# Reading side-chain swaps in an antibody Fv against a bacterial CSD domain-containing protein

The target, a bacterial CSD domain-containing protein: MAKMTGTVKWFSARRGYGFISDETEKDYFVHFSEIQTEGFRTLKPGQQVTFEAAEDEQGRELAKEVYPEDAVAEEEELGTSEAGL

The starting Fv, numbered sequentially along each chain: VH: QVQLQQPGAELVKPGASVKLSCKASGYTFTDDYMHWVKQRPGRGLEWIGRIIVELGYIAYNEKFKSKATLTVDKPSSTAYMALSSLTSADSAVYYCARNGFNPYNPKDYWGQGTTLTVSS VL: QAVVTQESALTTSPGETVTLTCRSSTGAAVNLGIFNWVQEKPDHLFTGLIGGTSNRLPGVPARFSGSLIGDKAALTITGGQTEDEAIYFCALEYNLAVVFGGGTKLTVL

Backbone model:
């Protein structure tokens, strides 16, 4: 499995999902259960991640084994808006 | 006032298909997940899968990928699970459950279940 | 595929504290997974108790708490009541899958 680098487009902690864009602006769905951190499973817009590309049964793009490159909790206070769009 | 209405029982013949319904009310249907769970007497619970109602993304238990198909009808706030090629092993109680496993929005409500009997 | 293991049965008395445990066969799932707890009462009445390993759901009595203890998830009932007699399932969510344990039958006196 080739690892990919991507940027978090948005993630809703309330809903437990969001999207990651690769360098070609292709979007991959990310569910909180694929976020490989201990503690809060959330991501911030613009956050850099590595992940494995996959597809669901309908051929829709998924991100699996998502590793954030930055600690999300350490940046919580720096202006994550509530907009999780 | 959250309700998940499921038919009480369904009787079907082996080899047929059935589509089980779960009508939701008392909350915004598209805000939450819908899970489906199978229970046979004395055999505990098996997770079948869940659908993210707003986006239509589905995760299935591998055991059920060729057996179950999850869909929703947003205008009627109804979730469906279709079961195909029925055998006696599919006789069970099937529950729909709202947000049963979302740790970041812990709102959990279970339907009362549909008893499916597969018999000749 | 993970196997989730629970005690088959436990007995307690009103006012006592009891801890139910839930263990995954997959070590990574203990640290990276999410454990949820659901109560089944007679007539197949299911009620969610704990989400996110430790988050009590709205309306659930404060005597119920969830935690991690070593390599296990735990549901602790502090000052148990006779109405807590039920079957308790844990569910592990990890890598887009949910696996239920076999359930623990709790008898209160």
């Amino acid at each position: 499995m080739a690892k990919m680098t991507g940027t978090v487009k948005w993630f809703s902690a309330r809903r437990g999902y969001g999207f990651i864009s690769d360098e070609t602006e292709k979007d991959y769905f990310v569910h909180f259960s694929e976020i490989q951190t201990e503690g809060f499973r959330t991501l911030k817009p613009g956050q850099q991640v590595t992940f494995e590309a996959a597809e669901d049964e309908q051929g829709r793009e998924l991100a699996k084994e998502v590793y954030p490159e930055d600690a999300v909790a350490e940046e919580e206070e720096l202006g994550t808006s509530e907009a999780g769009l | 006032q959250v309700q998940l209405q499921q038919p009480g029982a369904e009787l079907v013949k082996p080899g047929a298909s059935v589509k089980l319904s779960c009508k939701a009310s008392g909350y915004t249907f598209t805000d939450d997940y819908m899970h489906w769970v199978k229970q046979r007497p004395g055999r505990g619970l098996e997770w079948i899968g869940r659908i993210i109602v707003e986006l239509g993304y589905i995760a299935y238990n591998e055991k059920f990928k060729s057996k179950a198909t999850l869909t929703v009808d947003k205008p009627s706030s109804t979730a469906y699970m279709a079961l195909s090629s029925l055998t006696s092993a599919d006789s069970a109680v099937y529950y729909c459950a709202r947000n049963g496993f979302n740790p970041y929005n812990p709102k959990d409500y279970w339907g009362q279940g549909t008893t499916l009997t597969v018999s000749s | 595929q993970a196997v989730v293991t629970q005690e088959s049965a436990l007995t307690t008395s009103p006012g006592e504290t009891v801890t139910l445990t839930c263990r995954s066969s997959t070590g990574a799932a203990v640290n990276l997974g999410i454990f949820n707890w659901v109560q089944e009462k007679p007539d197949h009445l299911f009620t969610g108790l704990i989400g996110g390993t430790s988050n009590r759901l709205p309306g659930v009595p404060a005597r119920f708490s969830g935690s991690l203890i070593g390599d296990k998830a735990a549901l602790t009932i502090t000052g148990g009541q006779t109405e807590d007699e039920a079957i308790y399932f844990c569910a592990l969510e990890y890598n887009l899958a949910v696996v239920f344990g076999g359930g623990t039958k709790l008898t209160v006196l």

All structures and binding changes here are computed, not measured, and reflect a model's assessment of each mutant's interface.

## Heavy-chain p.Leu55Ile

Heavy-chain Leu55 in CDR-H2 rests on target Tyr17, Phe19 and Phe29, and its backbone hydrogen-bonds to Arg60. Can its isomer isoleucine stand in?

The swap is predicted to be harmful, so the starting design remains the parent. No reliable pose emerges; branching nearer the backbone may fit this aromatic patch poorly.

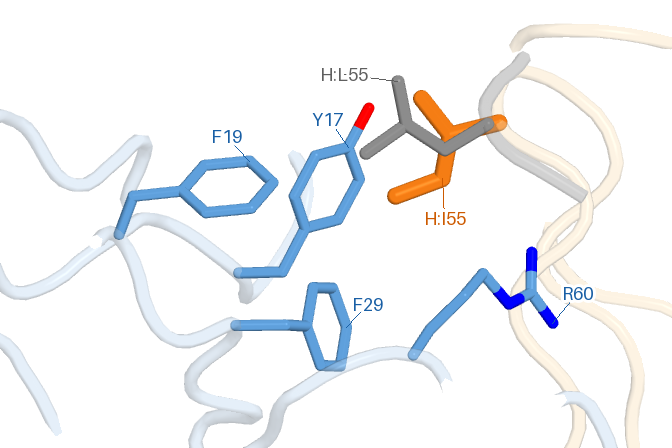
Heavy-chain p.Leu55Ile beside target Tyr17, Phe19, Phe29 and Arg60, with old side chains gray, new ones orange and target residues blue in the close-ups. Each close-up shows one of several predicted models, with close polar atoms joined by dashes; a bond that most other predictions lack is treated as absent in the text.

## Heavy-chain p.Phe101Pro

Heavy-chain Phe101 in CDR-H3 only grazes target Phe32. What does a rigid proline do here?

It is predicted to be harmless, and the parent stays. Pro101 brushes target Arg14, while heavy-chain Tyr104 gains contact with target Phe40. The old ring probably contributes little in this parent.

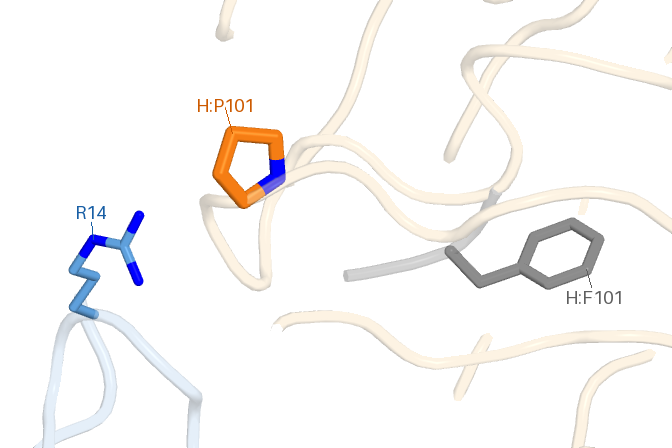
Heavy-chain p.Phe101Pro near target Arg14, with the old binder laid onto the new pose.

## Heavy-chain p.Ile52Leu and p.Phe101Trp, light-chain p.Glu93Leu

Heavy-chain Ile52 in CDR-H2 lies against target Tyr17 and Phe29. Heavy-chain Phe101 skims target Phe32, which light-chain Glu93 in CDR-L3 contacts. How do leucine, tryptophan and leucine fare together?

Predicted binding is about the same, and none is kept. All three retain their partners, and Leu93 adds target Ser33. CDR-H3 gains hydrogen bonds while heavy-chain Tyr33 loses its own, so effects may cancel.

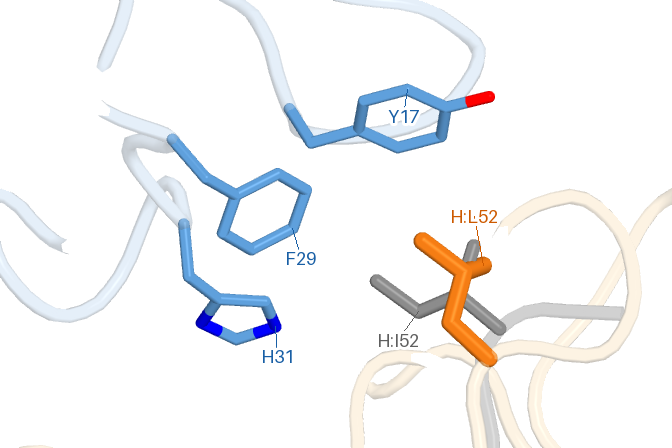
Heavy-chain p.Ile52Leu with target Tyr17, Phe29 and His31.

## Heavy-chain p.Tyr33Glu

Heavy-chain Tyr33 in CDR-H1 touches target Tyr17 and His31, hydrogen-bonding to His31 and the Arg15 backbone. What happens when an acid replaces this ring?

Predicted binding is stronger, and this mutant becomes the parent. Glu33 keeps only His31, which heavy-chain Arg50 now also hydrogen-bonds. Heavy-chain Asn102 reaches target Arg14 and Phe32, though heavy-chain Glu54 loses its bonds to target Arg15 and Tyr17. The slimmer side chain may let neighboring loops settle closer.

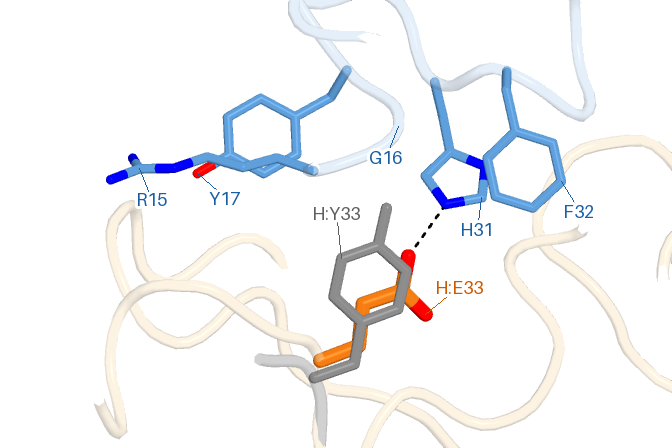
Heavy-chain p.Tyr33Glu among target Arg15, Gly16, Tyr17, His31 and Phe32.

## Heavy-chain p.Ile52Phe, p.Tyr57His and p.Asn102Gly

Heavy-chain Ile52 contacts target Tyr17 and Phe29, and its CDR-H2 neighbor Tyr57 covers target Phe29, Arg60 and Leu62. Heavy-chain Asn102 in CDR-H3 touches target Phe32 and bonds to the Arg14 backbone. How does changing all three play out?

Predicted binding is far weaker, and the parent stands. The pose is too uncertain to read. Crowding, lost packing or a slacker loop could each be responsible.

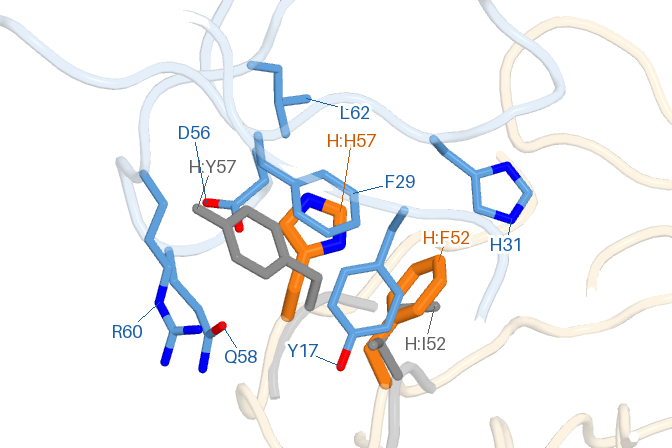
Heavy-chain p.Tyr57His and p.Ile52Phe near target Tyr17, Phe29, Arg60 and Leu62.

## Heavy-chain p.Glu54Gly

Heavy-chain Glu54 in CDR-H2 now makes only glancing contact with target Arg15 and Tyr17. Does its side chain matter?

Removing it is predicted to be very harmful, so Glu54 stays. The mutant has no dependable pose, and such faint contacts do not explain the loss. Glycine might loosen the loop carrying heavy-chain Leu55.

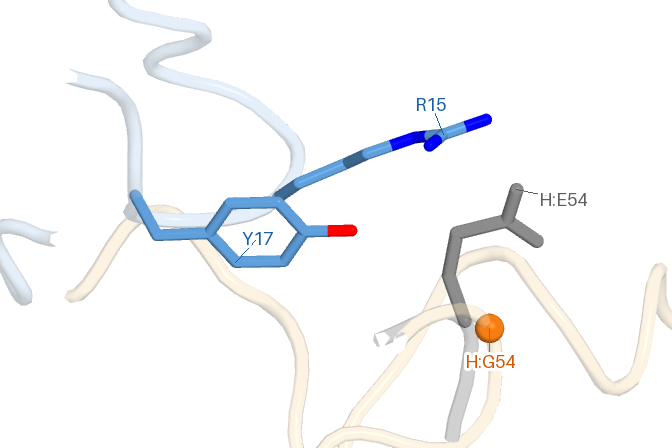
Heavy-chain p.Glu54Gly near target Arg15 and Tyr17, laid onto the parent's pose.

## Heavy-chain p.Glu33Val and p.Asn105Val, light-chain p.Asn95Leu

Heavy-chain Glu33 hydrogen-bonds to target His31, and heavy-chain Asn105 in CDR-H3 to the target's Arg14 backbone. Light-chain Asn95 in CDR-L3 bonds to target Ser33 and Glu65 and touches Glu34. Can hydrophobic residues take over?

Predicted binding is much weaker, and all three are dropped. No trustworthy pose forms. These side chains cannot hydrogen-bond, a plausible cost, but no single swap can be blamed.

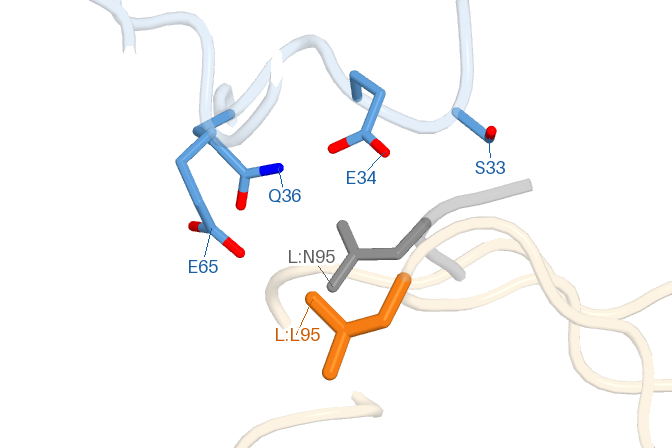
Light-chain p.Asn95Leu near target Ser33, Glu34, Gln36 and Glu65, laid onto the parent's pose.

## Light-chain p.Glu93Leu

Light-chain Glu93 sits against Phe32 and Ser33 on a short target helix. What does leucine do on its own?

It is predicted to be very helpful, giving a new parent. Leu93 has the same partners, and the bond from heavy-chain Arg50 to target His31 even disappears. Leucine probably covers Phe32 without the cost of burying a charge. The earlier mutant containing it shows no gain, perhaps because of its companion swaps or its different parent.

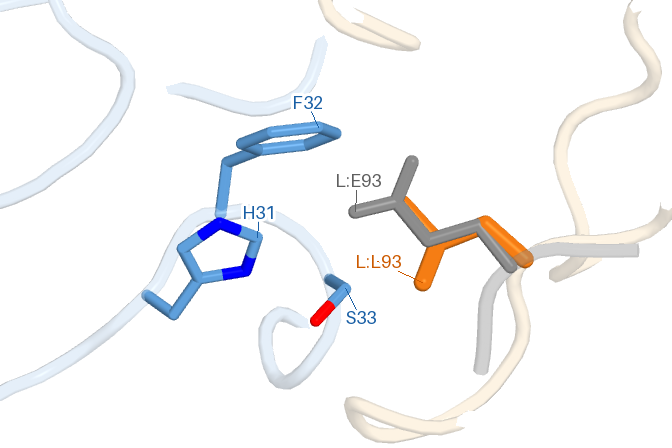
Light-chain p.Glu93Leu beside target His31, Phe32 and Ser33.

## Heavy-chain p.Arg50Ser, p.Ile58Arg and p.Phe101Leu

In CDR-H2, heavy-chain Arg50 and Ile58 lightly touch target His31 and Arg60, respectively. Heavy-chain Phe101 now rests on target Phe32. What follows from swapping all three?

The set is predicted to be very harmful and is discarded. Ser50 has no consistent target contact, and Leu101 only skims Phe32. Arg58 meets target Gln58 but brings positive charge near Arg60. Repulsion and thinner packing may both contribute.

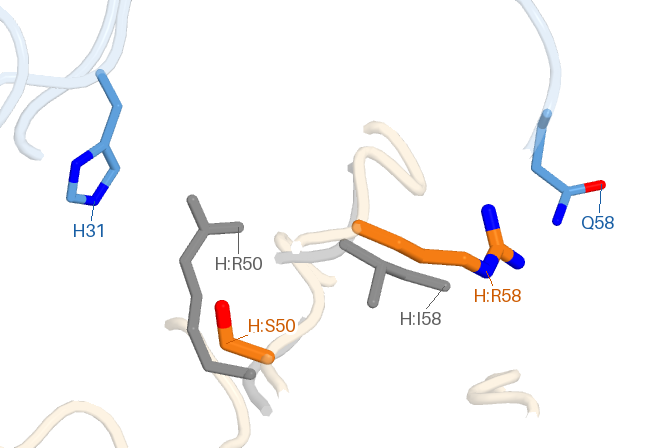
Heavy-chain p.Ile58Arg and p.Arg50Ser with target His31 and Gln58.

## Heavy-chain p.Asn99Leu and p.Tyr104Phe, light-chain p.Leu96Pro

In CDR-H3, heavy-chain Asn99 has no lasting target contact, while Tyr104 lies on target Ala13, Arg14 and Phe40. Light-chain Leu96 in CDR-L3 touches target His31 and Glu34, its backbone bonding to Ser33. Where does this combination lead?

Predicted binding is stronger, and all three pass into the parent. Leu99 remains off the target, Phe104 contacts Ala13, Phe40 and Thr42, and Pro96 just brushes Glu34. Heavy-chain Arg50 settles against target His31, while light-chain Asn95 loses its bond to target Ser33. Better nonpolar packing or firmer loops might explain the gain, but the credit cannot be divided.

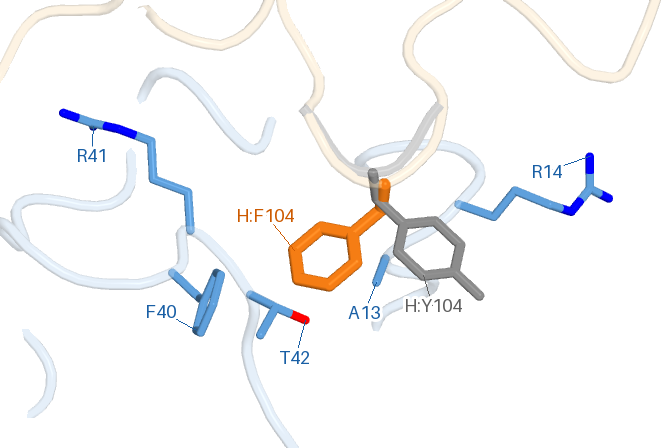
Heavy-chain p.Tyr104Phe among target Ala13, Arg14, Phe40, Arg41 and Thr42.

## Heavy-chain p.Asp31Glu

Heavy-chain Asp31 in CDR-H1 forms salt bridges with target Arg14 and Arg15. Does the acid's length matter?

Lengthening it is predicted to be harmless, and the parent is retained. Glu31 bridges only to Arg14, suggesting that negative charge near this basic loop need not be precisely placed.

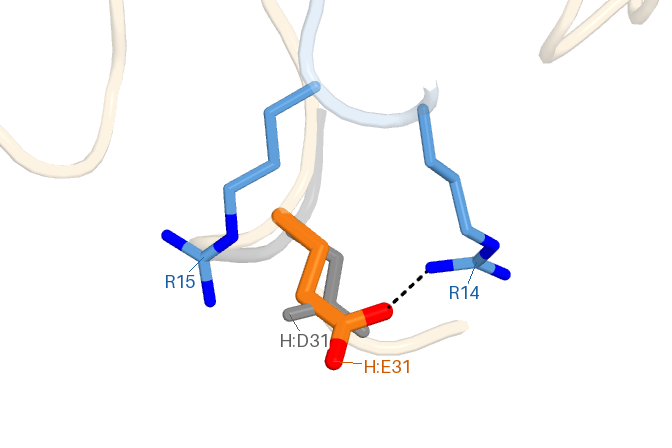
Heavy-chain p.Asp31Glu with target Arg14 and Arg15.

## Light-chain p.Asn95Gln

Light-chain Asn95 now has a hydrogen bond to target Glu65. What does a longer amide do?

Predicted binding hardly changes, so Asn95 stays. Gln95 loses the bond and merely grazes target Ser33 and Glu34, implying that the bond is worth little.

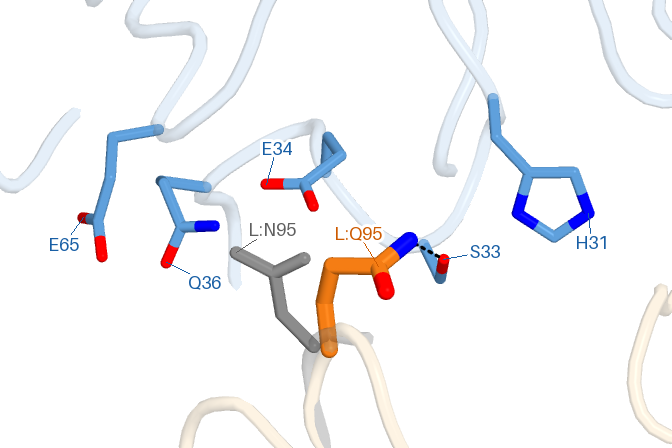
Light-chain p.Asn95Gln near target His31, Ser33, Glu34, Gln36 and Glu65.

## Light-chain p.Asn31Arg

Light-chain Asn31 in CDR-L1 leans on target Glu38. What comes of offering an opposite charge?

The swap is predicted to be harmless but no better, and is not kept. Arg31 does form a salt bridge with Glu38. On a target loop, competition from water may offset the attraction.

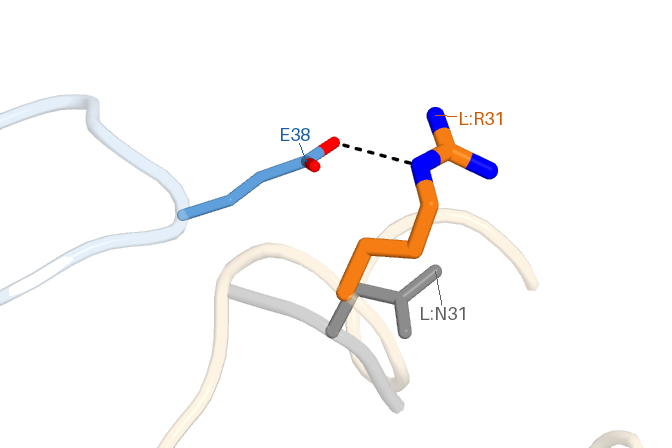
Light-chain p.Asn31Arg beside target Glu38.

## Heavy-chain p.Tyr57Trp

Heavy-chain Tyr57 spans target Phe19, Phe29, Arg60 and Leu62. How does a larger ring fare?

Predicted binding is weaker, leaving the parent in place. The pose shifts, and Trp57 keeps only Phe29 and Arg60. Heavy-chain Leu55 loses target Phe19 and its bond to Arg60, while heavy-chain Glu62 nears the like-charged target Glu57. Tryptophan seems too bulky for this spot.

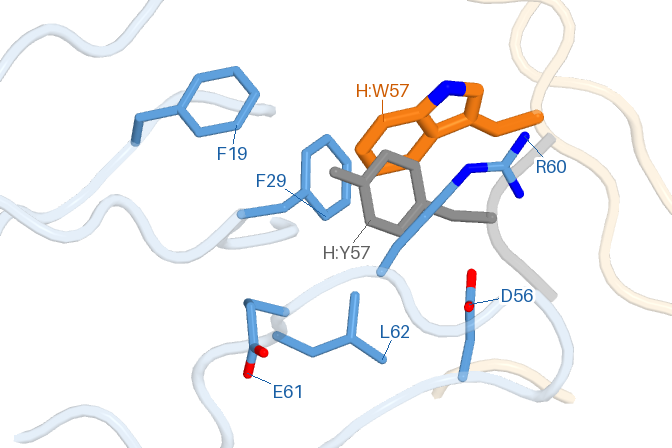
Heavy-chain p.Tyr57Trp near target Phe19, Phe29, Arg60 and Leu62.

## Heavy-chain p.Thr30Ser

Heavy-chain Thr30 in CDR-H1 scarcely reaches target Arg15. Does its methyl group count?

Losing it is predicted to be harmless, and the parent carries on. Ser30 makes the same faint contact, so this position likely matters little.

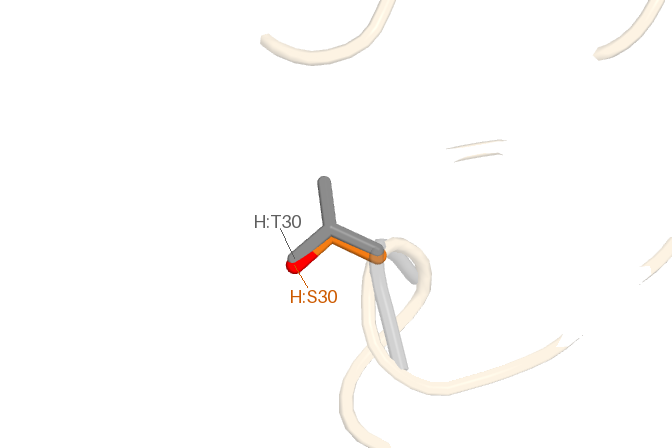
Heavy-chain p.Thr30Ser, with no target residue close enough to draw.

## Heavy-chain p.Arg50Tyr

Heavy-chain Arg50 lies against target His31. Can tyrosine do that job?

The swap is predicted to be harmful, and Arg50 remains. Tyr50 both contacts and hydrogen-bonds to His31, so the contacts leave the loss unexplained. Arginine's charge may be useful near heavy-chain Glu33.

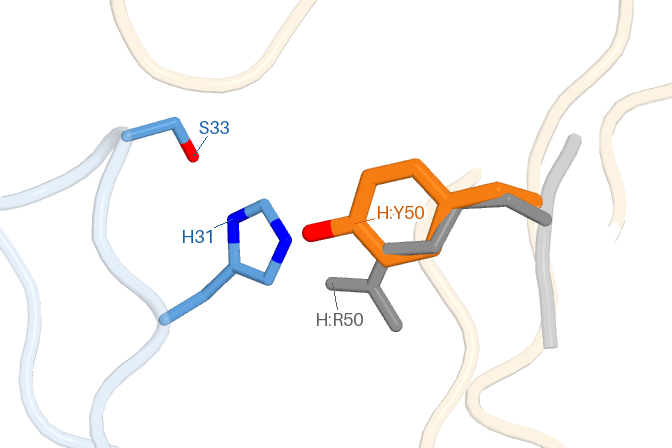
Heavy-chain p.Arg50Tyr with target His31 and Ser33.

## Light-chain p.Asn95Gly

Light-chain Asn95 still bonds to target Glu65. What if its side chain goes entirely?

Predicted binding is essentially unchanged, and the parent is kept. Gly95 bonds through its backbone to target Ser33 instead. As with glutamine, the Glu65 bond appears dispensable.

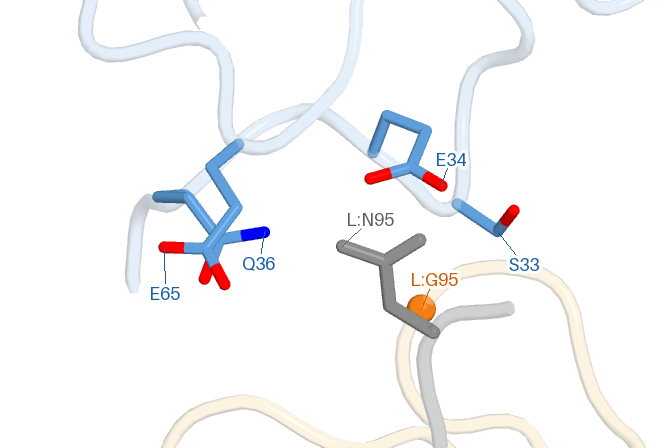
Light-chain p.Asn95Gly near target Ser33, Glu34, Gln36 and Glu65.

## The resulting design

The best design carries heavy-chain p.Tyr33Glu, p.Asn99Leu and p.Tyr104Phe with light-chain p.Glu93Leu and p.Leu96Pro. Its interface is confidently modelled, and its predicted binding is far stronger than at the start.

Its sequence: VH: QVQLQQPGAELVKPGASVKLSCKASGYTFTDDEMHWVKQRPGRGLEWIGRIIVELGYIAYNEKFKSKATLTVDKPSSTAYMALSSLTSADSAVYYCARLGFNPFNPKDYWGQGTTLTVSS VL: QAVVTQESALTTSPGETVTLTCRSSTGAAVNLGIFNWVQEKPDHLFTGLIGGTSNRLPGVPARFSGSLIGDKAALTITGGQTEDEAIYFCALLYNPAVVFGGGTKLTVL

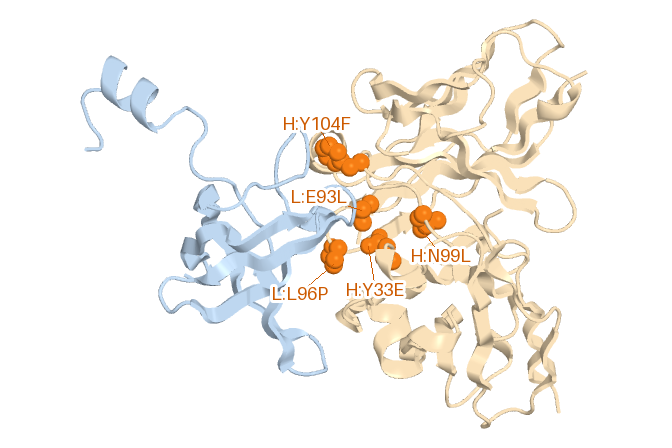
The whole final complex, with the target pale blue, the binder pale orange and side chains that differ from the start as orange spheres.

## What this target wants

The predictions favor closely fitted hydrophobic side chains on the target's aromatic residues. Heavy-chain Ile52, Leu55 and Tyr57 together cover target Tyr17, Phe19 and Phe29, and light-chain Leu93 against target Phe32 gives the largest gain from a single swap. Heavy-chain Phe104 meets target Phe40, though its own contribution is not isolated.

Polar partners are favored elsewhere: heavy-chain Glu33 and Arg50 at target His31, with an acid at heavy-chain 31 facing target Arg14. Heavy-chain 30 and light-chain 31 and 95 accept the single swaps tried without predicted gain.

The predictions argue against an acid at light-chain 93 and, in the heavy chain, against isoleucine at 55, tryptophan at 57, glycine at 54 and tyrosine at 50. Positive charge near target Arg60 is also suspect. Above all, they favor matching shape and chemistry to each patch over simply adding hydrogen bonds or salt bridges.